Side-chain swaps in a nanobody against a Nocardia DUF732 protein

The target was a DUF732 domain-containing protein from Nocardia, possibly a single domain of it: MVSAPSATAVTVSRFISCVTTEAPGTTAHPENSGLGPASQTTCGEFRKLDIEGEKSLMDRILAENPGSKFDGSPNVALGTAKLVCLSKSEADKPVAVAIGMVTE

The starting nanobody, numbered sequentially along its chain: QVQLVESGGGLVQAGDSLTLSCAASGRTDNIYTMGWFRQHPGKEREFVASIIVITHDTYYADSVKGRFTISRDDVKNMVYLQMNSLKPEDTAVYYCAADAAERIGGRRVYTPYWGQGTQVTVSS

The predicted pose of the binder on its target:
Amino acid sequence: MVSAPSATAVTVSRFISCVTTEAPGTTAHPENSGLGPASQTTCGEFRKLDIEGEKSLMDRILAENPGSKFDGSPNVALGTAKLVCLSKSEADKPVAVAIGMVTE
Amino acid sequence: QVQLVESGGGLVQAGDSLTLSCAASGRTDNIYTMGWFRQHPGKEREFVASIIVITHDTYYADSVKGRFTISRDDVKNMVYLQMNSLKPEDTAVYYCAADAAERIGGRRVYTPYWGQGTQVTVSS
């Protein structure tokens, strides 16, 4: 629970306390390093897909993020992404971030 | 083709409420999702709210969550945006949007449609 719902297949993210920990003194880099391959797809890339591509991608994103607020609700995730990703300001954001499935 | 027509905009005071309406006509049976965007002066359009046509599930931008409510009348093909606790920063042109399935060149894609917009002005 405390260990972020690591929807990605990255198994080595679990460390000493099952909470996310960061070493003190490191430089601040904004990162999305916990995102699986499908979850890294941006809104701009998503909007170029056809109907079946959009559905396939969202199904893969959901599989990478079990336990998200869209878990079990693929049509809601897809429909939300279709409109949110029309915004040019979201074009460079991963779809999963833009729809609030995962935090930045 | 889908045609979208917004109405209900106007000038209000901070703290007031206002309801926008969007009437959809034409080939509306292929619409998957509808929603609202807004455009502040000199800015790009930004997402406000969406509703899934079949399920009525909704999603909101953080800046309006808790204050705005999107809803749909399936019979009339109308989508509404109830805007409560309006702030001067909500001043914008509000656009209705729809994403509808079309066949283009043998491929099935979703094509966005936009209304012409309705002005909302919130004075302090």

All structures and effects on binding described here were predicted by a model, not measured in a laboratory.

The model suggested that the first mutant, Y110Q+P112L, left affinity lower than at the start. In the binder's CDR3, Tyr110 had rested against the target's Ile51 and Lys82, and Pro112 against Leu86. The mutant could not be placed reliably, so neither swap could be singled out, and the starting design remained the baseline.

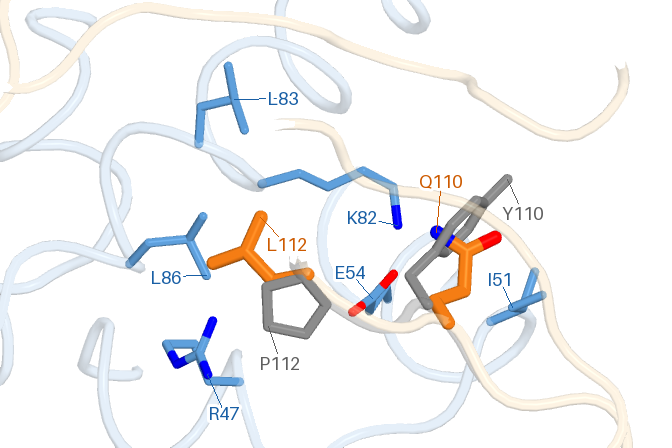
Y110Q+P112L laid onto the baseline pose near the target's Ile51, Lys82 and Leu86, with old side chains gray, new ones orange and target residues blue. These views use one predicted model apiece and draw its polar contacts as dashes; a bond that most other predictions lack is treated as absent in the text.

The T33A+V109Y mutant was predicted to bind about as tightly as the baseline. In CDR1, Ala33 kept threonine's contact with the target's Leu83, while Tyr109 in CDR3 reached Leu49 as well as Asp50. The extra reach brought no net benefit, and the pair was set aside.

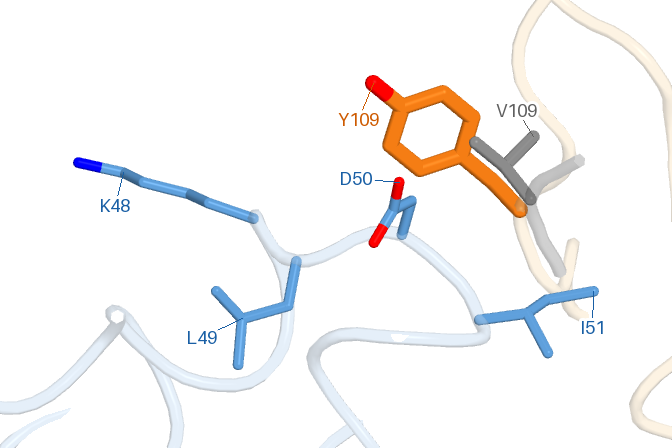
V109Y beside the target's Leu49 and Asp50.

Once R107Q+V109Y was introduced, the modelled interaction strengthened. Tyr109 again spanned the target's Leu49 and Asp50, but Gln107 only grazed Asp50, with which arginine had formed a salt bridge. That bridge was evidently dispensable, although the contacts did not explain the gain. This mutant became the baseline.

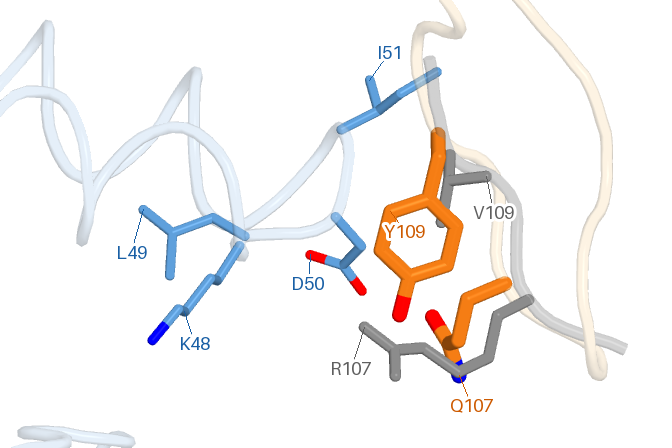
R107Q+V109Y near the target's Leu49, Asp50 and Ile51.

With G35D+Y59F in place, the binder was predicted to underperform the baseline by far, and it had no dependable pose. The binder's Gly35 had lain at the edge of the target's Leu83, probably a poor place for a charge. Tyr59 in CDR2 had touched Thr80 and hydrogen-bonded to the backbone of Ile99, a bond that phenylalanine's side chain cannot make. Either swap could have been responsible, and both were dropped.

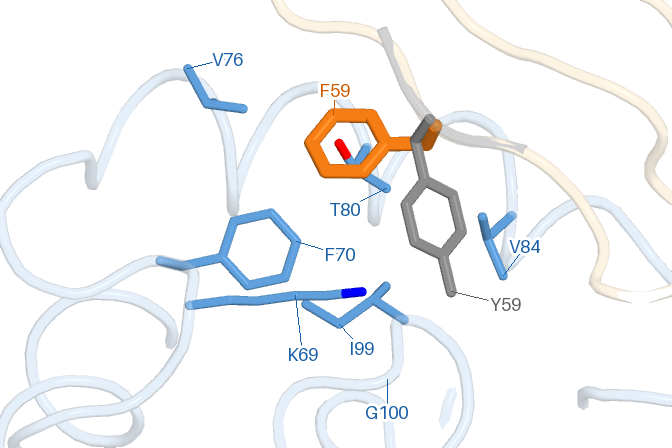
Y59F laid onto the baseline pose near the target's Thr80 and Ile99.

For Y32F+D57S, the takeaway was that predicted binding deteriorated. The binder's Phe32 still lay against the target's Leu78 and Gly79, but lost tyrosine's hydrogen bond to Asn75 and its contact with Lys82. Ser57 met Val76 just as aspartate had. The missing hydroxyl at position 32 was thus the likelier cause, though it was not tested alone. The baseline stayed.

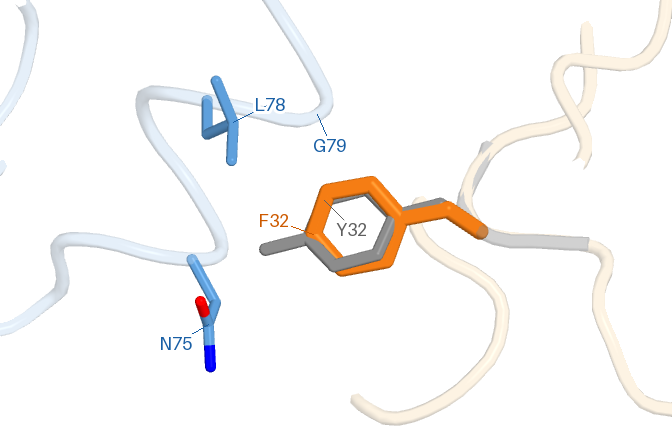
Y32F beside the target's Asn75, Leu78 and Gly79, with the old binder laid onto the new pose.

The model suggested that Y109W+P112D raised affinity. Neither new CDR3 residue held a steady contact, whereas Tyr109 had touched the target's Leu49 and Asp50, and Pro112 its Leu86. Instead the binder shifted: its Ser50 gained a hydrogen bond to Thr80, Ile52 reached Asn75, and Phe37 traded Leu86 for Val84. The benefit may have come from this reseating. Both swaps were carried forward.

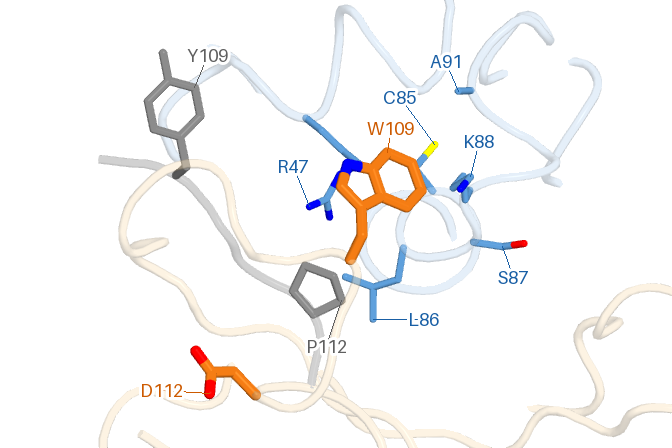
Y109W+P112D with the target's Arg47, Leu86 and Lys88, the old binder laid onto the new pose.

The Y32V+T33L+Y59F+R103Y mutant was expected to bind far less tightly than the baseline, and the model found no convincing arrangement for it. The binder's Tyr32 and Thr33 had covered the target helix from Leu78 to Leu83. Tyr59 had hydrogen-bonded to Lys69 and the Ile99 backbone, and Arg103 had formed a salt bridge with Glu54. With so much disturbed at once, no single cause could be identified, and the mutant was discarded.

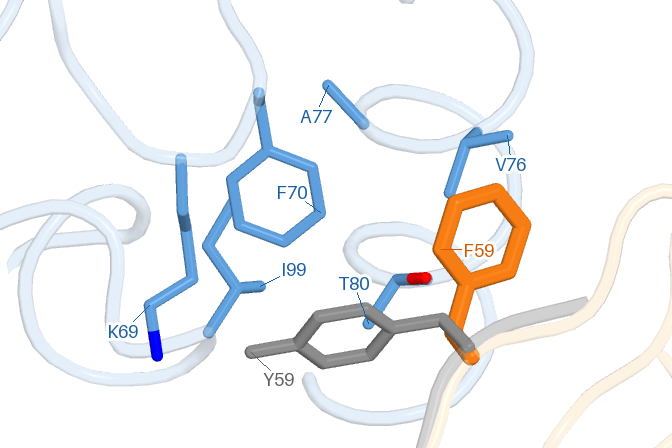
Y59F laid onto the baseline pose near the target's Lys69, Phe70, Thr80 and Ile99.

Once T33A was introduced on its own, the computed interaction strengthened. Alanine touched the target's Gly79 and Leu83 as threonine had, and the binder's neighboring Tyr32 regained a hydrogen bond to Asn75. A smaller side chain plausibly let CDR1 settle better against the helix. The swap was kept. It had earlier been part of a neutral pair, so its value may have depended on the surrounding sequence.

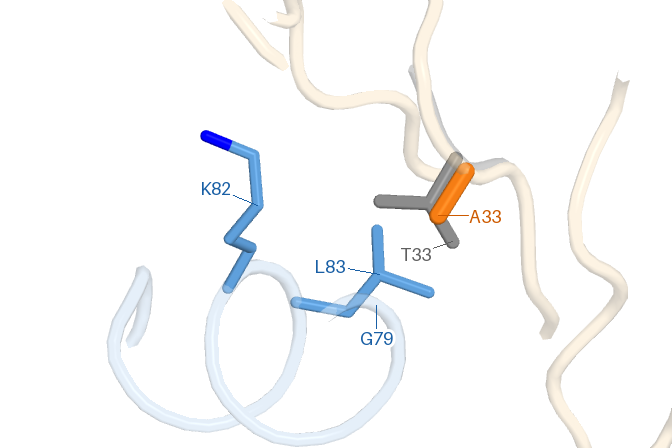
T33A beside the target's Gly79, Lys82 and Leu83.

With Y59T+A97V+Q107E+Y110S in place, the binder outperformed the baseline in the model, and its pose shifted again. Thr59 gave up tyrosine's contacts with the target's Lys69 and Phe70 but hydrogen-bonded to Thr80. Val97 leaned on Leu83, which alanine had only brushed. Ser110 hydrogen-bonded to Glu54 and Lys82, where tyrosine had no longer made steady contact. Glu107 sat near the like-charged Asp50, a possible cost. The new hydrogen bonds and hydrophobic contact probably outweighed it, but credit belonged to the set, which became the baseline.

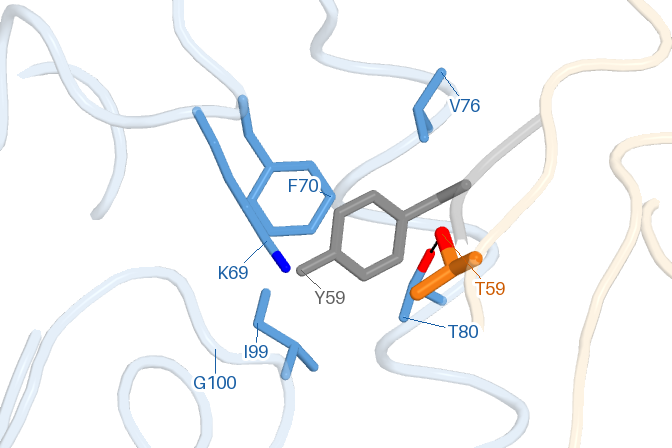
Y59T near the target's Lys69, Phe70 and Thr80.

The takeaway for D99Y was that predicted binding deteriorated sharply. Asp99 in the binder's CDR3 had formed a salt bridge with the target's Lys82, and with tyrosine there, no trustworthy pose remained. This single swap suggested that the site needed the negative charge, lacked room for a ring, or both. Aspartate stayed.

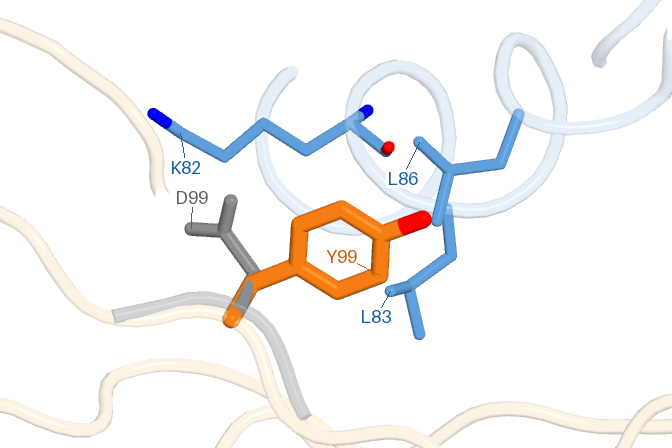
D99Y laid onto the baseline pose near the target's Lys82, Leu83 and Leu86.

The model suggested that A33G+G35P+D57L+S110K left affinity far lower, with no well-defined complex. The binder's Ala33 and, marginally, Gly35 had touched the target's Leu83, while Asp57 had met Val76. Lysine at 110 would replace a small hydrogen-bonding partner of Glu54 and Lys82 with a long cation, and the glycine and proline swaps might have upset the backbone. These explanations could not be separated, and none of the swaps was kept.

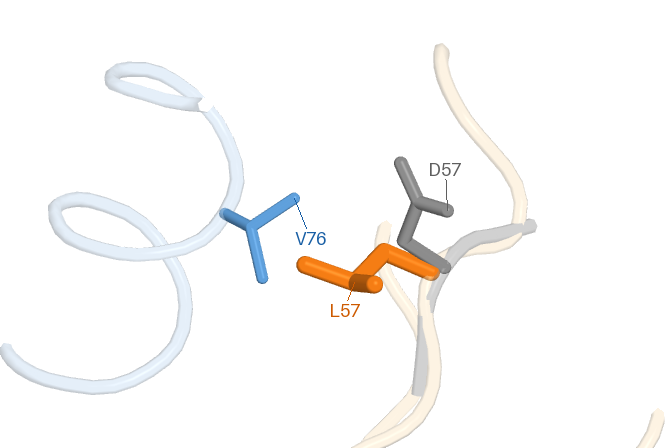
D57L laid onto the baseline pose beside the target's Val76.

The W109Y mutant was predicted to bind about as tightly as the baseline. By this stage the binder's Trp109 lay against the target's Leu49 and Asp50, and tyrosine did the same. This loop seemed to accept either ring, and tryptophan was retained.

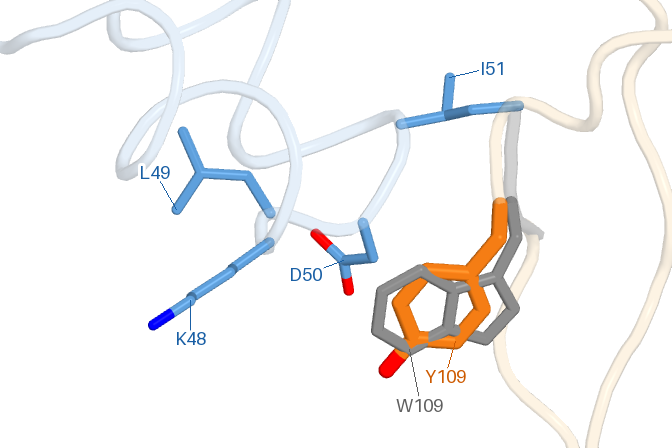
W109Y beside the target's Leu49 and Asp50.

Once V97I+S110P was introduced, the modelled interaction weakened greatly and the binder's placement became uncertain. Proline lacks the hydroxyl with which Ser110 had bonded to the target's Glu54 and Lys82, and it could have constrained CDR3. Isoleucine might also have crowded Leu83, where Val97 had fitted. The baseline was unchanged.

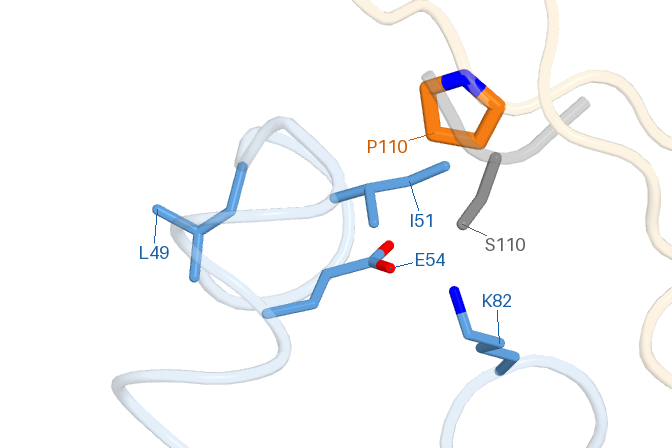
S110P laid onto the baseline pose near the target's Glu54 and Lys82.

With S50G in place, the binder roughly matched the baseline in predicted binding. Ser50 in CDR2 now only skimmed the target's Thr80 and Leu83. Glycine still skimmed Leu83, although the binder's Val97 lost its contact there. The serine apparently contributed little in this pose, but removing it gained nothing, so it stayed.

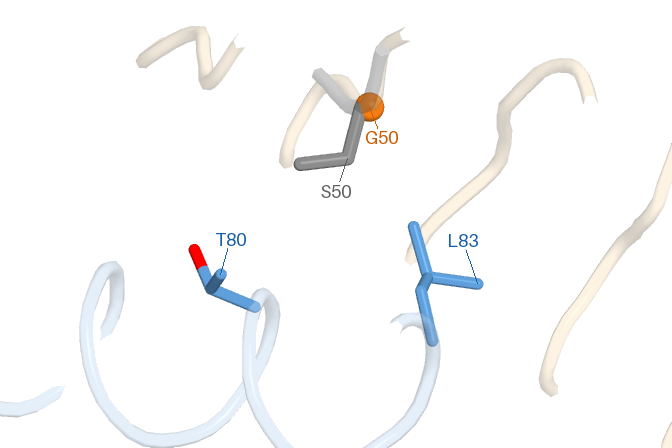
S50G near the target's Thr80 and Leu83.

For I52Y, the takeaway was a steep fall in predicted binding. Ile52 in CDR2 had nestled against the target's Val76 and Gly79, whereas tyrosine touched Asn75 instead. The binder's Tyr32 also lost both hydrogen bonds to Asn75 and its contact with Gly79. The larger ring seemed to fit poorly on the helix and to dislodge its neighbor, and it was not adopted.

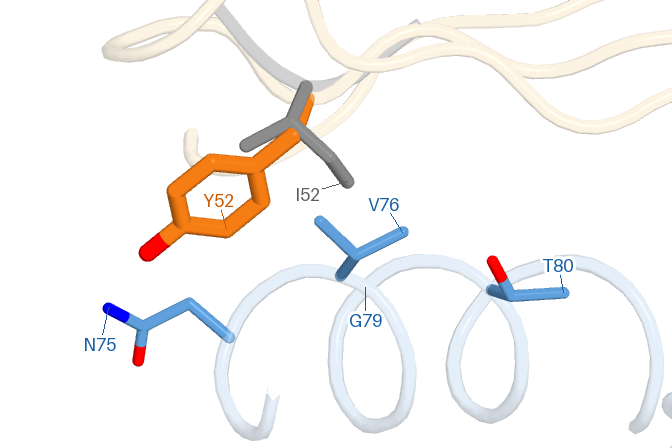
I52Y near the target's Asn75, Val76 and Gly79.

The model suggested that V97W+D99L+R108M+W109K left affinity far lower, and it could not settle on a pose. In CDR3, these swaps put bulk beside the target's Leu83, removed the salt bridge to Lys82, changed the residue lying along Ile51, and replaced the ring on Leu49 and Asp50. The result agreed with D99Y without isolating position 99, and the mutant was dropped.

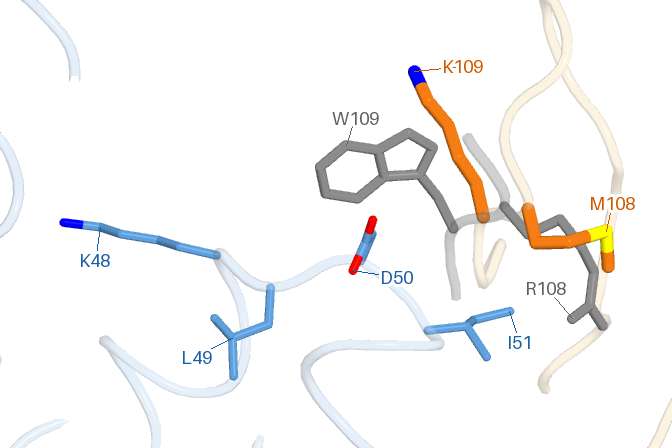
R108M+W109K laid onto the baseline pose near the target's Leu49, Asp50 and Ile51.

The best design overall was therefore the baseline established by Y59T+A97V+Q107E+Y110S. It differed from the start by T33A+Y59T+A97V+R107E+V109W+Y110S+P112D, had a confidently modelled interface, and was predicted to bind far better.

Its sequence was: QVQLVESGGGLVQAGDSLTLSCAASGRTDNIYAMGWFRQHPGKEREFVASIIVITHDTTYADSVKGRFTISRDDVKNMVYLQMNSLKPEDTAVYYCVADAAERIGGERWSTDYWGQGTQVTVSS

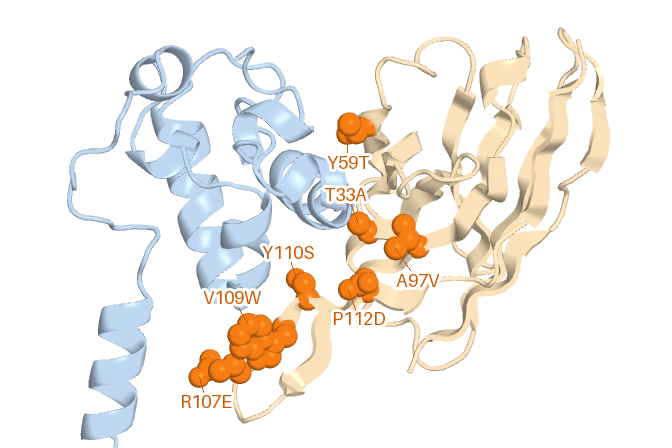
The final complex, with the target pale blue, the binder pale orange and side chains that differ from the start as orange spheres.

The predictions favored a binder that fitted closely along the target helix from Asn75 to Leu86. The clearest preferences, from single swaps, were for a small alanine at binder position 33 by Leu83, a compact hydrophobic isoleucine at 52 on Val76 and Gly79, and aspartate at 99 opposite Lys82. The binder's Phe37, Phe47, Val97 and Trp114 covered the hydrophobic patch formed by Leu83, Val84 and Leu86, although the three framework residues among them were never varied.

With less certainty, since the swaps came in groups, the predictions favored hydroxyl-bearing side chains at three binder positions: Tyr32 for the target's Asn75, Thr59 for Thr80, and Ser110 for Glu54 and Lys82. Either tryptophan or tyrosine served at 109, next to Arg108 and its backbone hydrogen bond to Ile51, and a salt bridge from 107 to Asp50 was unnecessary. The changes to avoid were tyrosine at 52 or 99 and, more tentatively, loss of those hydroxyls or replacement of Gly35 with a charged or rigid residue.